# An antibody Fv against FliE from Sulfurihydrogenibium

An aspartate on a helix of the flagellar hook-basal body complex protein FliE lay at the centre of this site, within reach of both chains of the starting antibody Fv. All structures and outcomes here came from computer prediction, and none was measured in a laboratory.

Target sequence: MKVEGLNTLPLKIDQETQINSQEKQSFADILKNFIQDVNNDLLTAKQVGQDLAVGKVENIQEAMYLIEKADISFKLLTEIRNKALEAYQEIMRMQV

Starting design: VH: EVQLVESGGGLIQPGGSLRLSCAASGLTLSSYWMHWVRQAPGKGLEWVSVLYPDGSTRYADSVKGRFTISRNNSKNTLYLQMNSLRAEDTAIYYCARGKSYVFDSWGQGTLVTVSS VL: DIQMTQSPSSVSASVGDRVTITCRASQGIYNFLAWYQQKPGKAPQLLIYAASFLYSGVPPRFSGSGSGTDFTLTITSLQPEDFASYYCQQDLTGLPLTFGGGTKVEIK

Predicted starting complex, target first:
């Protein structure tokens, strides 16, 4: 049974959340989609950065936006990982 | 000049299947995020699917499990295989090039009509 | 999913008018917002990305502003070729892309 109380919804939802799984996406699918986007934003930023270094970029503003987007995307992923780690660590501290 | 040309639309009965094609020129498909976006008659835009440069895919919940995005690099052509079609899938389907999720090139669209 | 609420749904205006279209996201999306123009019977065309950056070739009478949840597209002196539908679109990482419902700009 999943403990929900550290940083999410009220306790009564954990069993009913399972019943509502017809809502199309599990947390695992959301996380997978997030990682796909972050990985491809990083690949895009890498390519754009290489093109900038050799002067092949036609629109510098667009290139810098794509690099910034990848940085922000990675920071968002890191925050999700940190929140999950904090929740896990709090559970492990519980004296049950 | 980047050009994207969709084809394969038509009239189909519910439950049927259809494959859309998007022929690209002026770009290498595998270098970009390639998308399908649809627009029901008289309605707004709805994102359908993306094929990432790394070859992985993602779908809107409304089409997941029924639609498959793919490409043939030697023909520089993007595809959308649509199975188990429903009336709510009726729309003009556009292929679009994304720099990430910013759609800076669009095809002219191909109409898919699903009618019982 | 992030809902994008666009208003007004239509506006009647004359050539030379200033037109303002708003777009509100159901949660913060930083500046990950694009604006598109769609003329009747045509595909959409990119106007603005990153909330405020004009795409190449877009006339300077178009401008975008906003961040977080509230965004605005402004046309400072409406021209005959600007009568079209306008859509906002969010591209926040990890969530399905969503568009606003559109704003039709019509001749008064």
């Amino acid at each position: 049974m999943k403990v929900e109380g550290l940083n999410t919804l009220p306790l009564k939802i954990d069993q009913e959340t399972q019943i509502n799984s017809q809502e199309k996406q599990s947390f695992a699918d959301i996380l997978k989609n997030f990682i796909q986007d972050v990985n491809n934003d990083l690949l895009t930023a890498k390519q754009v950065g290489q093109d900038l270094a050799v002067g092949k970029v036609e629109n510098i503003q667009e290139a810098m936006y794509l690099i910034e987007k990848a940085d922000i995307s990675f920071k968002l992923l890191t925050e999700i990982r940190n929140k999950a780690l904090e929740a896990y660590q709090e559970i492990m501290r519980m004296q049950v | 000049e980047v050009q994207l040309v969709e084809s394969g639309g038509g009239l189909i009965q519910p439950g049927g299947s259809l494959r859309l094609s998007c022929a690209a020129s002026g770009l290498t498909l595998s270098s970009y995020w390639m998308h399908w976006v649809r627009q029901a008659p008289g309605k707004g835009l709805e994102w359908v699917s993306v094929l990432y440069p790394d070859g992985s895919t993602r779908y809107a919940d409304s089409v997941k499990g029924r639609f498959t995005i793919s490409r043939n690099n030697s023909k520089n052509t993007l595809y959308l295989q649509m199975n188990s079609l429903r009336a709510e899938d009726t729309a003009i389907y556009y292929c679009a090039r994304g720099k990430s999720y910013v759609f800076d090139s669009w095809g002219q669209g191909t109409l898919v009509t699903v009618s019982s | 999913d992030i809902q994008m609420t666009q208003s007004p749904s239509s506006v009647s205006a004359s050539v030379g008018d200033r037109v303002t279209i708003t777009c509100r996201a159901s949660q913060g999306i930083y500046n990950f917002l694009a604006w598109y123009q769609q003329k009747p019977g045509k595909a959409p065309q990119l106007l603005i990305y990153a909330a405020s950056f004009l795409y190449s070739g877009v006339p300077p009478r178009f401008s975008g502003s906003g961040s977080g949840t509230d965004f605005t597209l402004t046309i400072t002196s409406l021209q005959p070729e600007d009568f079209a539908s306008y859509y906002c679109q969010q591209d926040l990482t990890g969530l399905p892309l969503t568009f606003g419902g559109g704003t039709k700009v019509e001749i008064k």

Numbering is sequential along each chain. H: and L: mark the antibody's heavy and light chains, and residues without a prefix belong to FliE.

That aspartate, Asp37, met CDR-H2, CDR-H3 and CDR-L3. The heavy chain also covered the polar stretch from Asn33 to Thr44, while the light chain lay mainly along the helix from Gln61 to Leu76. Each mutant was made from, and compared with, the best design so far, called the reference.

## 1. L:Leu95→Pro

L:Leu95→Pro, in CDR-L3, was predicted to diminish binding. Both residues only grazed Asp37, but the pose shifted: H:Asp54 lost its hydrogen bonds to Asn39 and Asn40, and H:Tyr52 no longer rested against Asp37. Proline restricts the backbone and may have repositioned the loop in this sequence context. The starting design remained the reference.

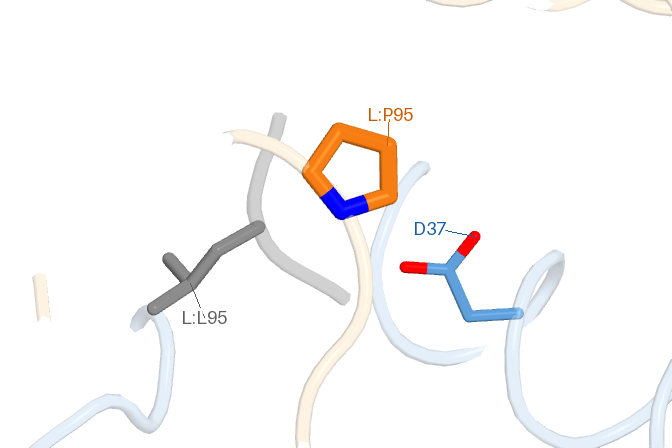
L:Leu95→Pro beside Asp37, with the old side chain in gray, the new one in orange and the target in blue. Here and below, any dashes link polar atoms that lie close in one sampled model; only those that persist from model to model count as bonds in the text.

## 2. H:Trp33→Gln + L:Phe53→Tyr + L:Thr93→Ile

This mutant, altered in CDR-H1, CDR-L2 and CDR-L3, was a poorer predicted binder and was dropped. In the reference, H:Trp33 lay against Asn40 and Asp41 and hydrogen-bonded to Thr44, L:Phe53 touched Gln61, and L:Thr93 hydrogen-bonded to Ser73. The mutant could not be placed reliably on the target, so its contacts were unknown. Losing the broad indole ring or the threonine hydroxyl could have mattered, but no single mutation could be blamed.

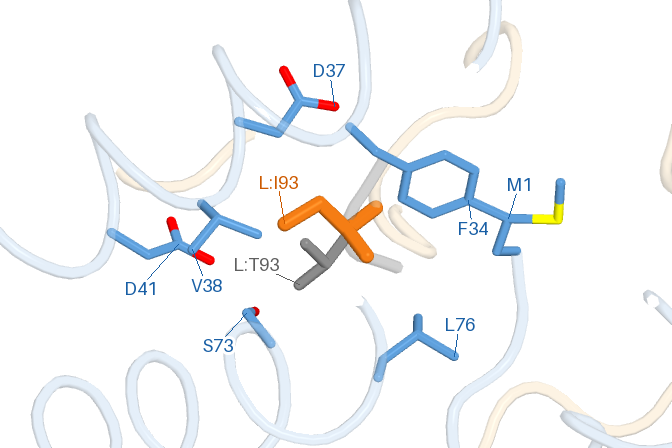
L:Thr93→Ile, with target residues including Phe34, Asp37, Ser73 and Leu76.

## 3. L:Leu92→Phe

Predicted binding was essentially unchanged by L:Leu92→Phe in CDR-L3. The leucine had only brushed Leu76, whereas the larger ring settled against both Leu76 and Gly5. L:Gln27 also reached Thr8 and L:Tyr30 reached Val3, while H:Tyr52 lost its packing with Asp37. Covering more of the target brought no net benefit, and the mutation was not kept.

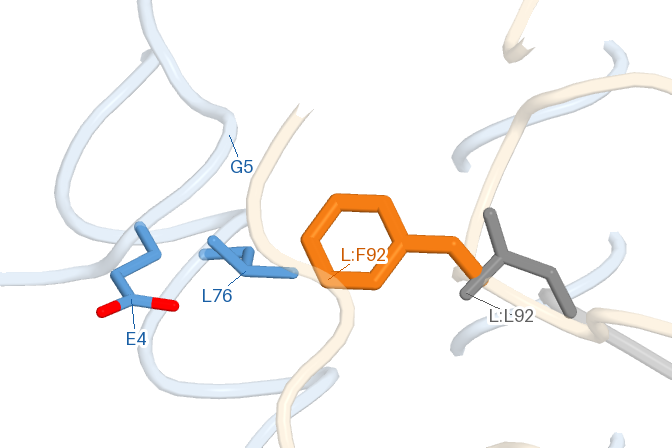
L:Leu92→Phe with Glu4, Gly5 and Leu76.

## 4. H:Arg58→Gln

With H:Arg58→Gln in CDR-H2, the mutant was about as good a predicted binder as the reference, which stayed in place. Glutamine gave up the salt bridge to Asp37 but remained against Asn33 and hydrogen-bonded to its backbone. Hydrogen bonds from H:Asp54 to Asn39 and from H:Ser56 to Gln36 also disappeared. The positive charge therefore seemed dispensable when a flexible, polar side chain took its place.

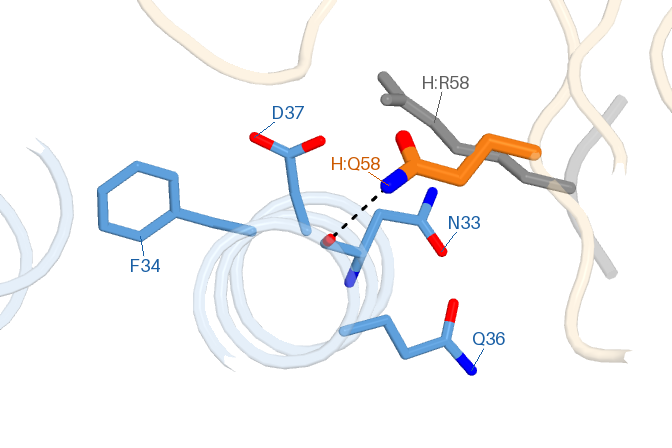
H:Arg58→Gln with Asn33, Phe34, Gln36 and Asp37.

## 5. L:Phe53→Leu

The CDR-L2 mutation L:Phe53→Leu was predicted to boost binding, and this mutant became the reference. Leucine leaned on Gln61 as phenylalanine had, and the only addition was distant packing between H:Asp54 and Asn40. A smaller aliphatic group may have fitted this edge of the site more easily, though the contacts did not explain the gain.

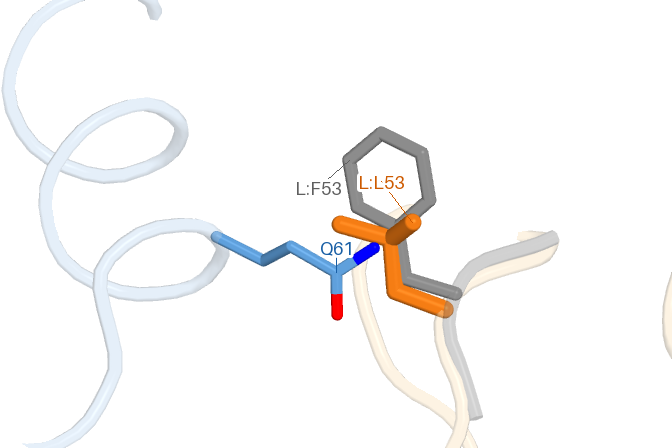
L:Phe53→Leu next to Gln61.

## 6. H:Arg58→Tyr

H:Arg58→Tyr, in CDR-H2, gave a much poorer predicted binder and was discarded. Tyrosine still touched Asn33 but lost the Asp37 salt bridge, and new packing by H:Trp33, H:Ser100 and H:Val102 did not compensate. Glutamine had lost the same bridge harmlessly, so charge alone was an unlikely cause. More plausibly, the rigid ring could not supply the substitute hydrogen bond that glutamine had found.

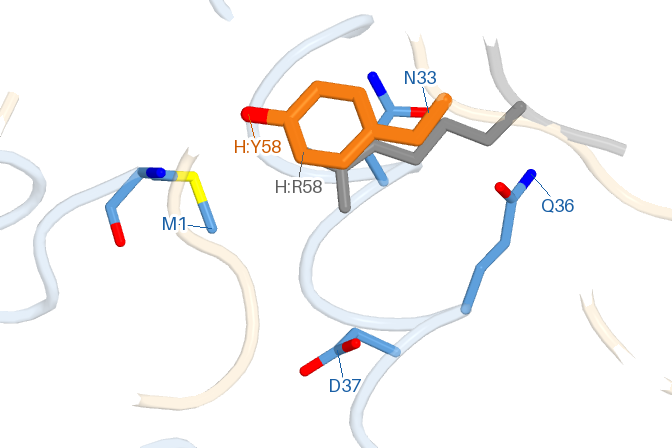
H:Arg58→Tyr with Met1, Asn33, Gln36 and Asp37.

## 7. H:Tyr101→Lys

A better predicted binder came from H:Tyr101→Lys in CDR-H3. Tyrosine had lain against Asp37 and hydrogen-bonded to it. Lysine formed a salt bridge instead, and H:Trp33 gained contact with the same aspartate. A positive amine on a flexible chain probably suited the carboxylate better than a neutral hydroxyl did. The lysine joined L:Leu53 in the new reference.

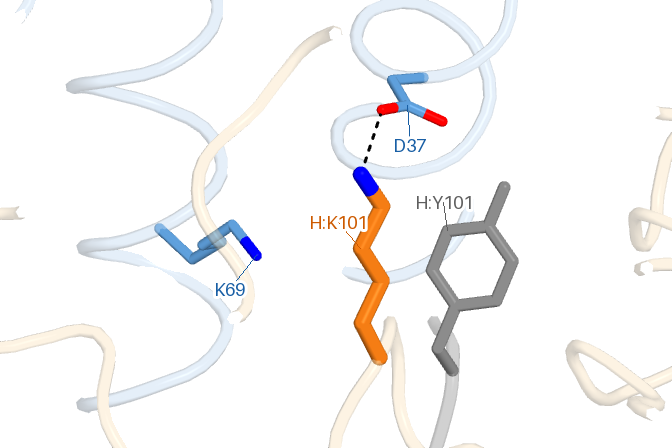
H:Tyr101→Lys with Asp37 and Lys69.

## 8. L:Leu92→Phe + L:Leu95→Pro + L:Pro96→Ala

Together, these CDR-L3 mutations were predicted to boost binding, and all were carried forward. L:Phe92 again rested against Gly5 and Leu76, L:Pro95 only skimmed Phe34 and Asp37, and position 96 had no lasting target contact before or after. H:Tyr52 lost its packing with Asp37.

On the starting design, the phenylalanine alone had been neutral and the proline alone unfavourable. Moving the proline from 96 to 95, rather than having prolines side by side, may have given the loop a better shape. However, L:Pro96→Ala was never tried alone and the background had changed, so the credit belonged to the combination.

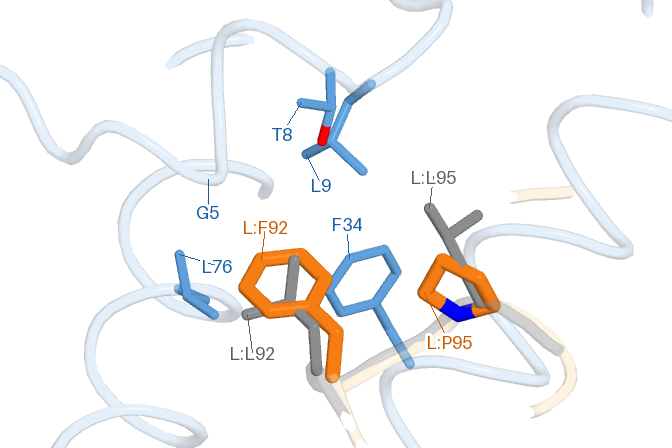
L:Leu92→Phe and L:Leu95→Pro with Gly5, Thr8, Leu9, Phe34 and Leu76.

## 9. H:Lys101→Asp

Reversing the CDR-H3 charge with H:Lys101→Asp was predicted to diminish binding sharply, so lysine stayed. The aspartate formed a salt bridge with Lys69 but placed a negative charge beside Asp37. H:Trp33 lost contact with Asp37, and H:Pro53 and H:Asp54 loosened their hold on Asn40. Lysine had outperformed tyrosine and aspartate had fallen far below lysine, suggesting that Asp37 set the charge preference here despite the nearby Lys69.

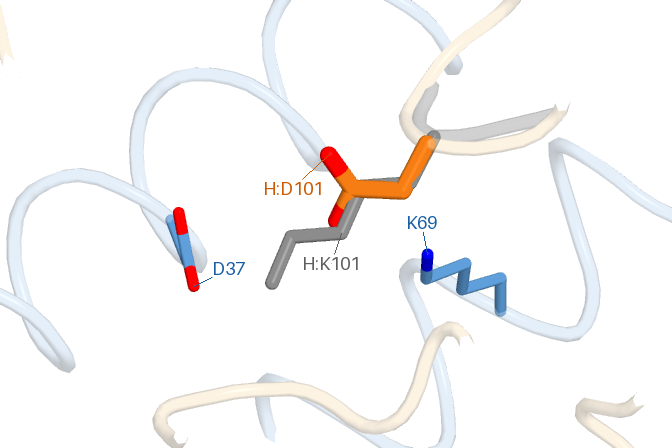
H:Lys101→Asp with Asp37 and Lys69.

## 10. L:Leu53→Ile

L:Leu53→Ile in CDR-L2 made no appreciable difference to predicted binding, and leucine was retained. Isoleucine kept the Gln61 contact, while L:Tyr30 slipped away from Val3. The position appeared to accept a medium-sized aliphatic side chain with either branching pattern.

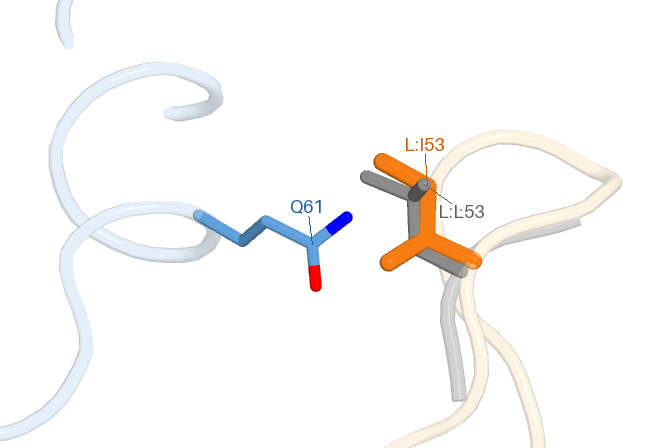
L:Leu53→Ile next to Gln61.

## 11. L:Gln27→Pro + L:Thr93→Val + L:Gly94→Ser

These mutations in CDR-L1 and CDR-L3 made a far poorer predicted binder, leaving the reference unchanged. Proline lost the glutamine's hydrogen bond and packing with Thr8. Valine stayed against Phe34 and Ser73 and reached Leu76, but had no hydroxyl to bond with Ser73. Serine lost the backbone hydrogen bond that glycine had made to Asp37. The combined loss of polar contacts probably outweighed the added packing, though each mutation's share was unknown.

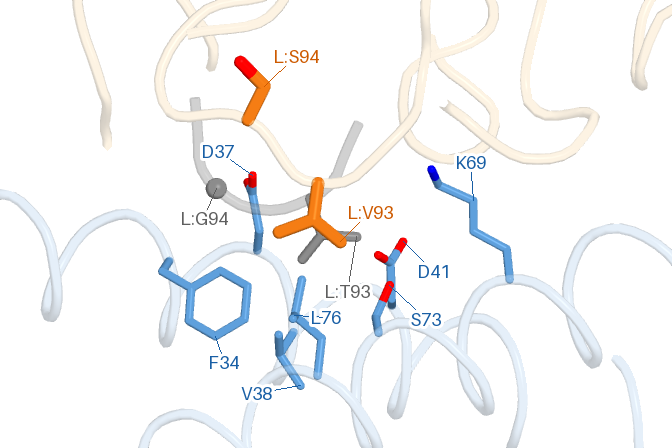
L:Thr93→Val and L:Gly94→Ser, with target residues including Phe34, Asp37, Ser73 and Leu76.

## 12. H:Tyr52→Trp + H:Arg58→Gly + L:Gly94→Asp

This combination, spanning CDR-H2 and CDR-L3, was predicted to diminish binding greatly and was set aside. Tryptophan covered Gln36, Asp37 and Asn40 but lacked the tyrosine's hydrogen bond to Asp37. Glycine at H:58 lost both the Asn33 contacts and the Asp37 salt bridge, and L:Asp94 lost the backbone hydrogen bond to Asp37. Stripping that carboxylate of several partners at once was a likely cause, although no one mutation could be singled out.

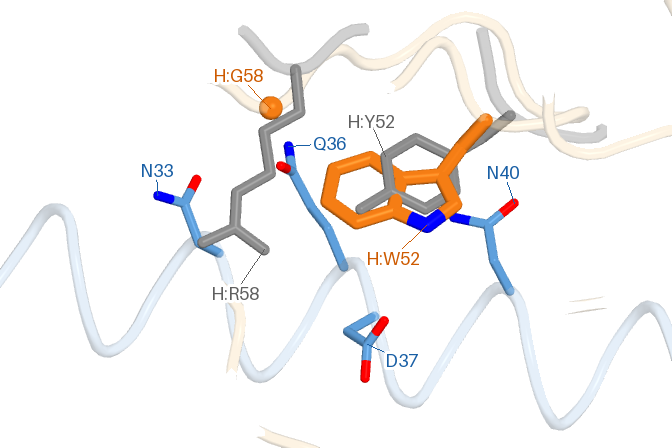
H:Tyr52→Trp and H:Arg58→Gly with Asn33, Gln36, Asp37 and Asn40.

## 13. L:Thr93→Arg

The CDR-L3 mutant L:Thr93→Arg was a much poorer predicted binder and was not adopted. Threonine had nestled against Phe34 and Ser73, hydrogen-bonding to the latter. Arginine lost these contacts and merely brushed Asp37, forming no salt bridge, while H:Trp33, H:Asp54 and H:Thr57 also lost contacts. The spot seemed to need a compact side chain with a hydroxyl, consistent with the poorer mutants that had contained isoleucine or valine here.

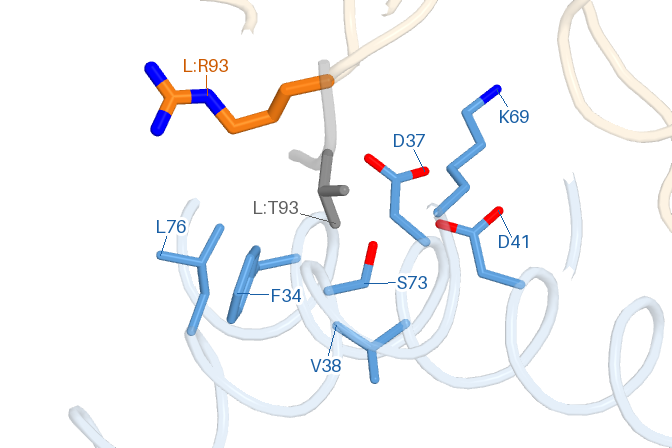
L:Thr93→Arg, with target residues including Phe34, Asp37, Lys69 and Ser73.

## 14. L:Tyr49→Gly

L:Tyr49→Gly, in the framework just before CDR-L2, was predicted to diminish binding, so tyrosine was kept. Its ring had lain against Glu62 and Tyr65, with a hydrogen bond to the Glu62 backbone, and glycine offered none of this. L:Leu53 and L:Tyr55 picked up contacts with Glu62, but apparently could not replace the ring. This framework residue thus acted as part of the binding surface.

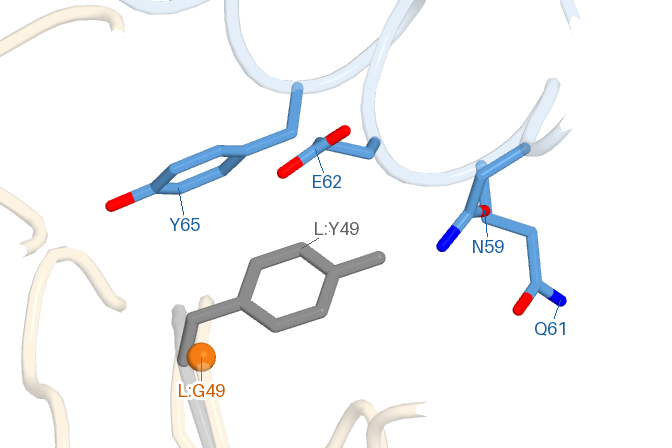
L:Tyr49→Gly with Asn59, Gln61, Glu62 and Tyr65.

## 15. L:Asp91→Glu

Although chemically conservative, L:Asp91→Glu in CDR-L3 was predicted to diminish binding severely, and it was rejected. Glutamate preserved the hydrogen bond to Tyr65 and both the salt bridge and backbone hydrogen bond to Lys69, even adding packing with Tyr65. Elsewhere, hydrogen bonds from L:Tyr49 to Glu62 and from L:Thr93 to Ser73 disappeared. The extra methylene may have nudged the light chain out of position while leaving the local pairing intact.

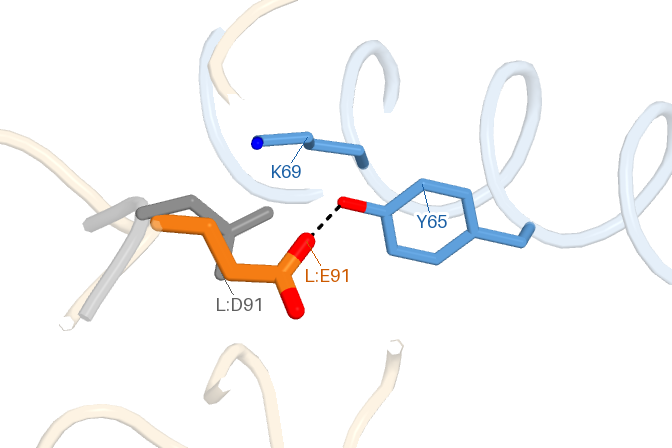
L:Asp91→Glu with Tyr65 and Lys69.

## The final design and what the site favoured

The best design was mutant 8, carrying H:Tyr101→Lys + L:Phe53→Leu + L:Leu92→Phe + L:Leu95→Pro + L:Pro96→Ala. It was a far better predicted binder than the start, with moderate confidence in the modelled interface.

Final design: VH: EVQLVESGGGLIQPGGSLRLSCAASGLTLSSYWMHWVRQAPGKGLEWVSVLYPDGSTRYADSVKGRFTISRNNSKNTLYLQMNSLRAEDTAIYYCARGKSKVFDSWGQGTLVTVSS VL: DIQMTQSPSSVSASVGDRVTITCRASQGIYNFLAWYQQKPGKAPQLLIYAASLLYSGVPPRFSGSGSGTDFTLTITSLQPEDFASYYCQQDFTGPALTFGGGTKVEIK

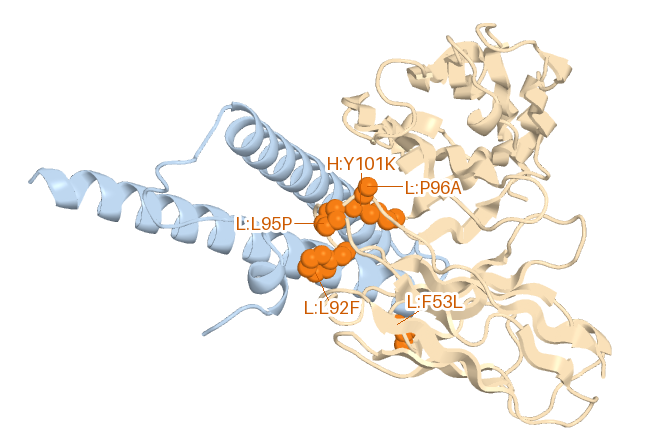
The whole final complex, with FliE in pale blue, the Fv in pale orange and side chains that differ from the start as orange spheres.

The predictions favoured surrounding Asp37 with positive charge and hydrogen-bond donors: lysine at H:101, arginine at H:58 (where glutamine also served), the H:Tyr52 hydroxyl and the L:Gly94 backbone. H:Trp33 and H:Asp54 held the neighbouring surface around Asn40, though neither was tested alone.

Along the other helix, they favoured a short acid at L:91 for Tyr65 and Lys69, a small hydroxyl-bearing residue at L:93 for Ser73, tyrosine at L:49 for Glu62 and Tyr65, and leucine or isoleucine at L:53 for Gln61. L:Phe92, L:Pro95 and L:Ala96 were favoured as a set.

The predictions argued against an acid at H:101, tyrosine at H:58, longer side chains at L:91 or L:93, removing the L:49 ring, and proline at both L:95 and L:96. Across the site, added packing generally failed to make up for the loss of well-placed hydrogen bonds and charge pairs.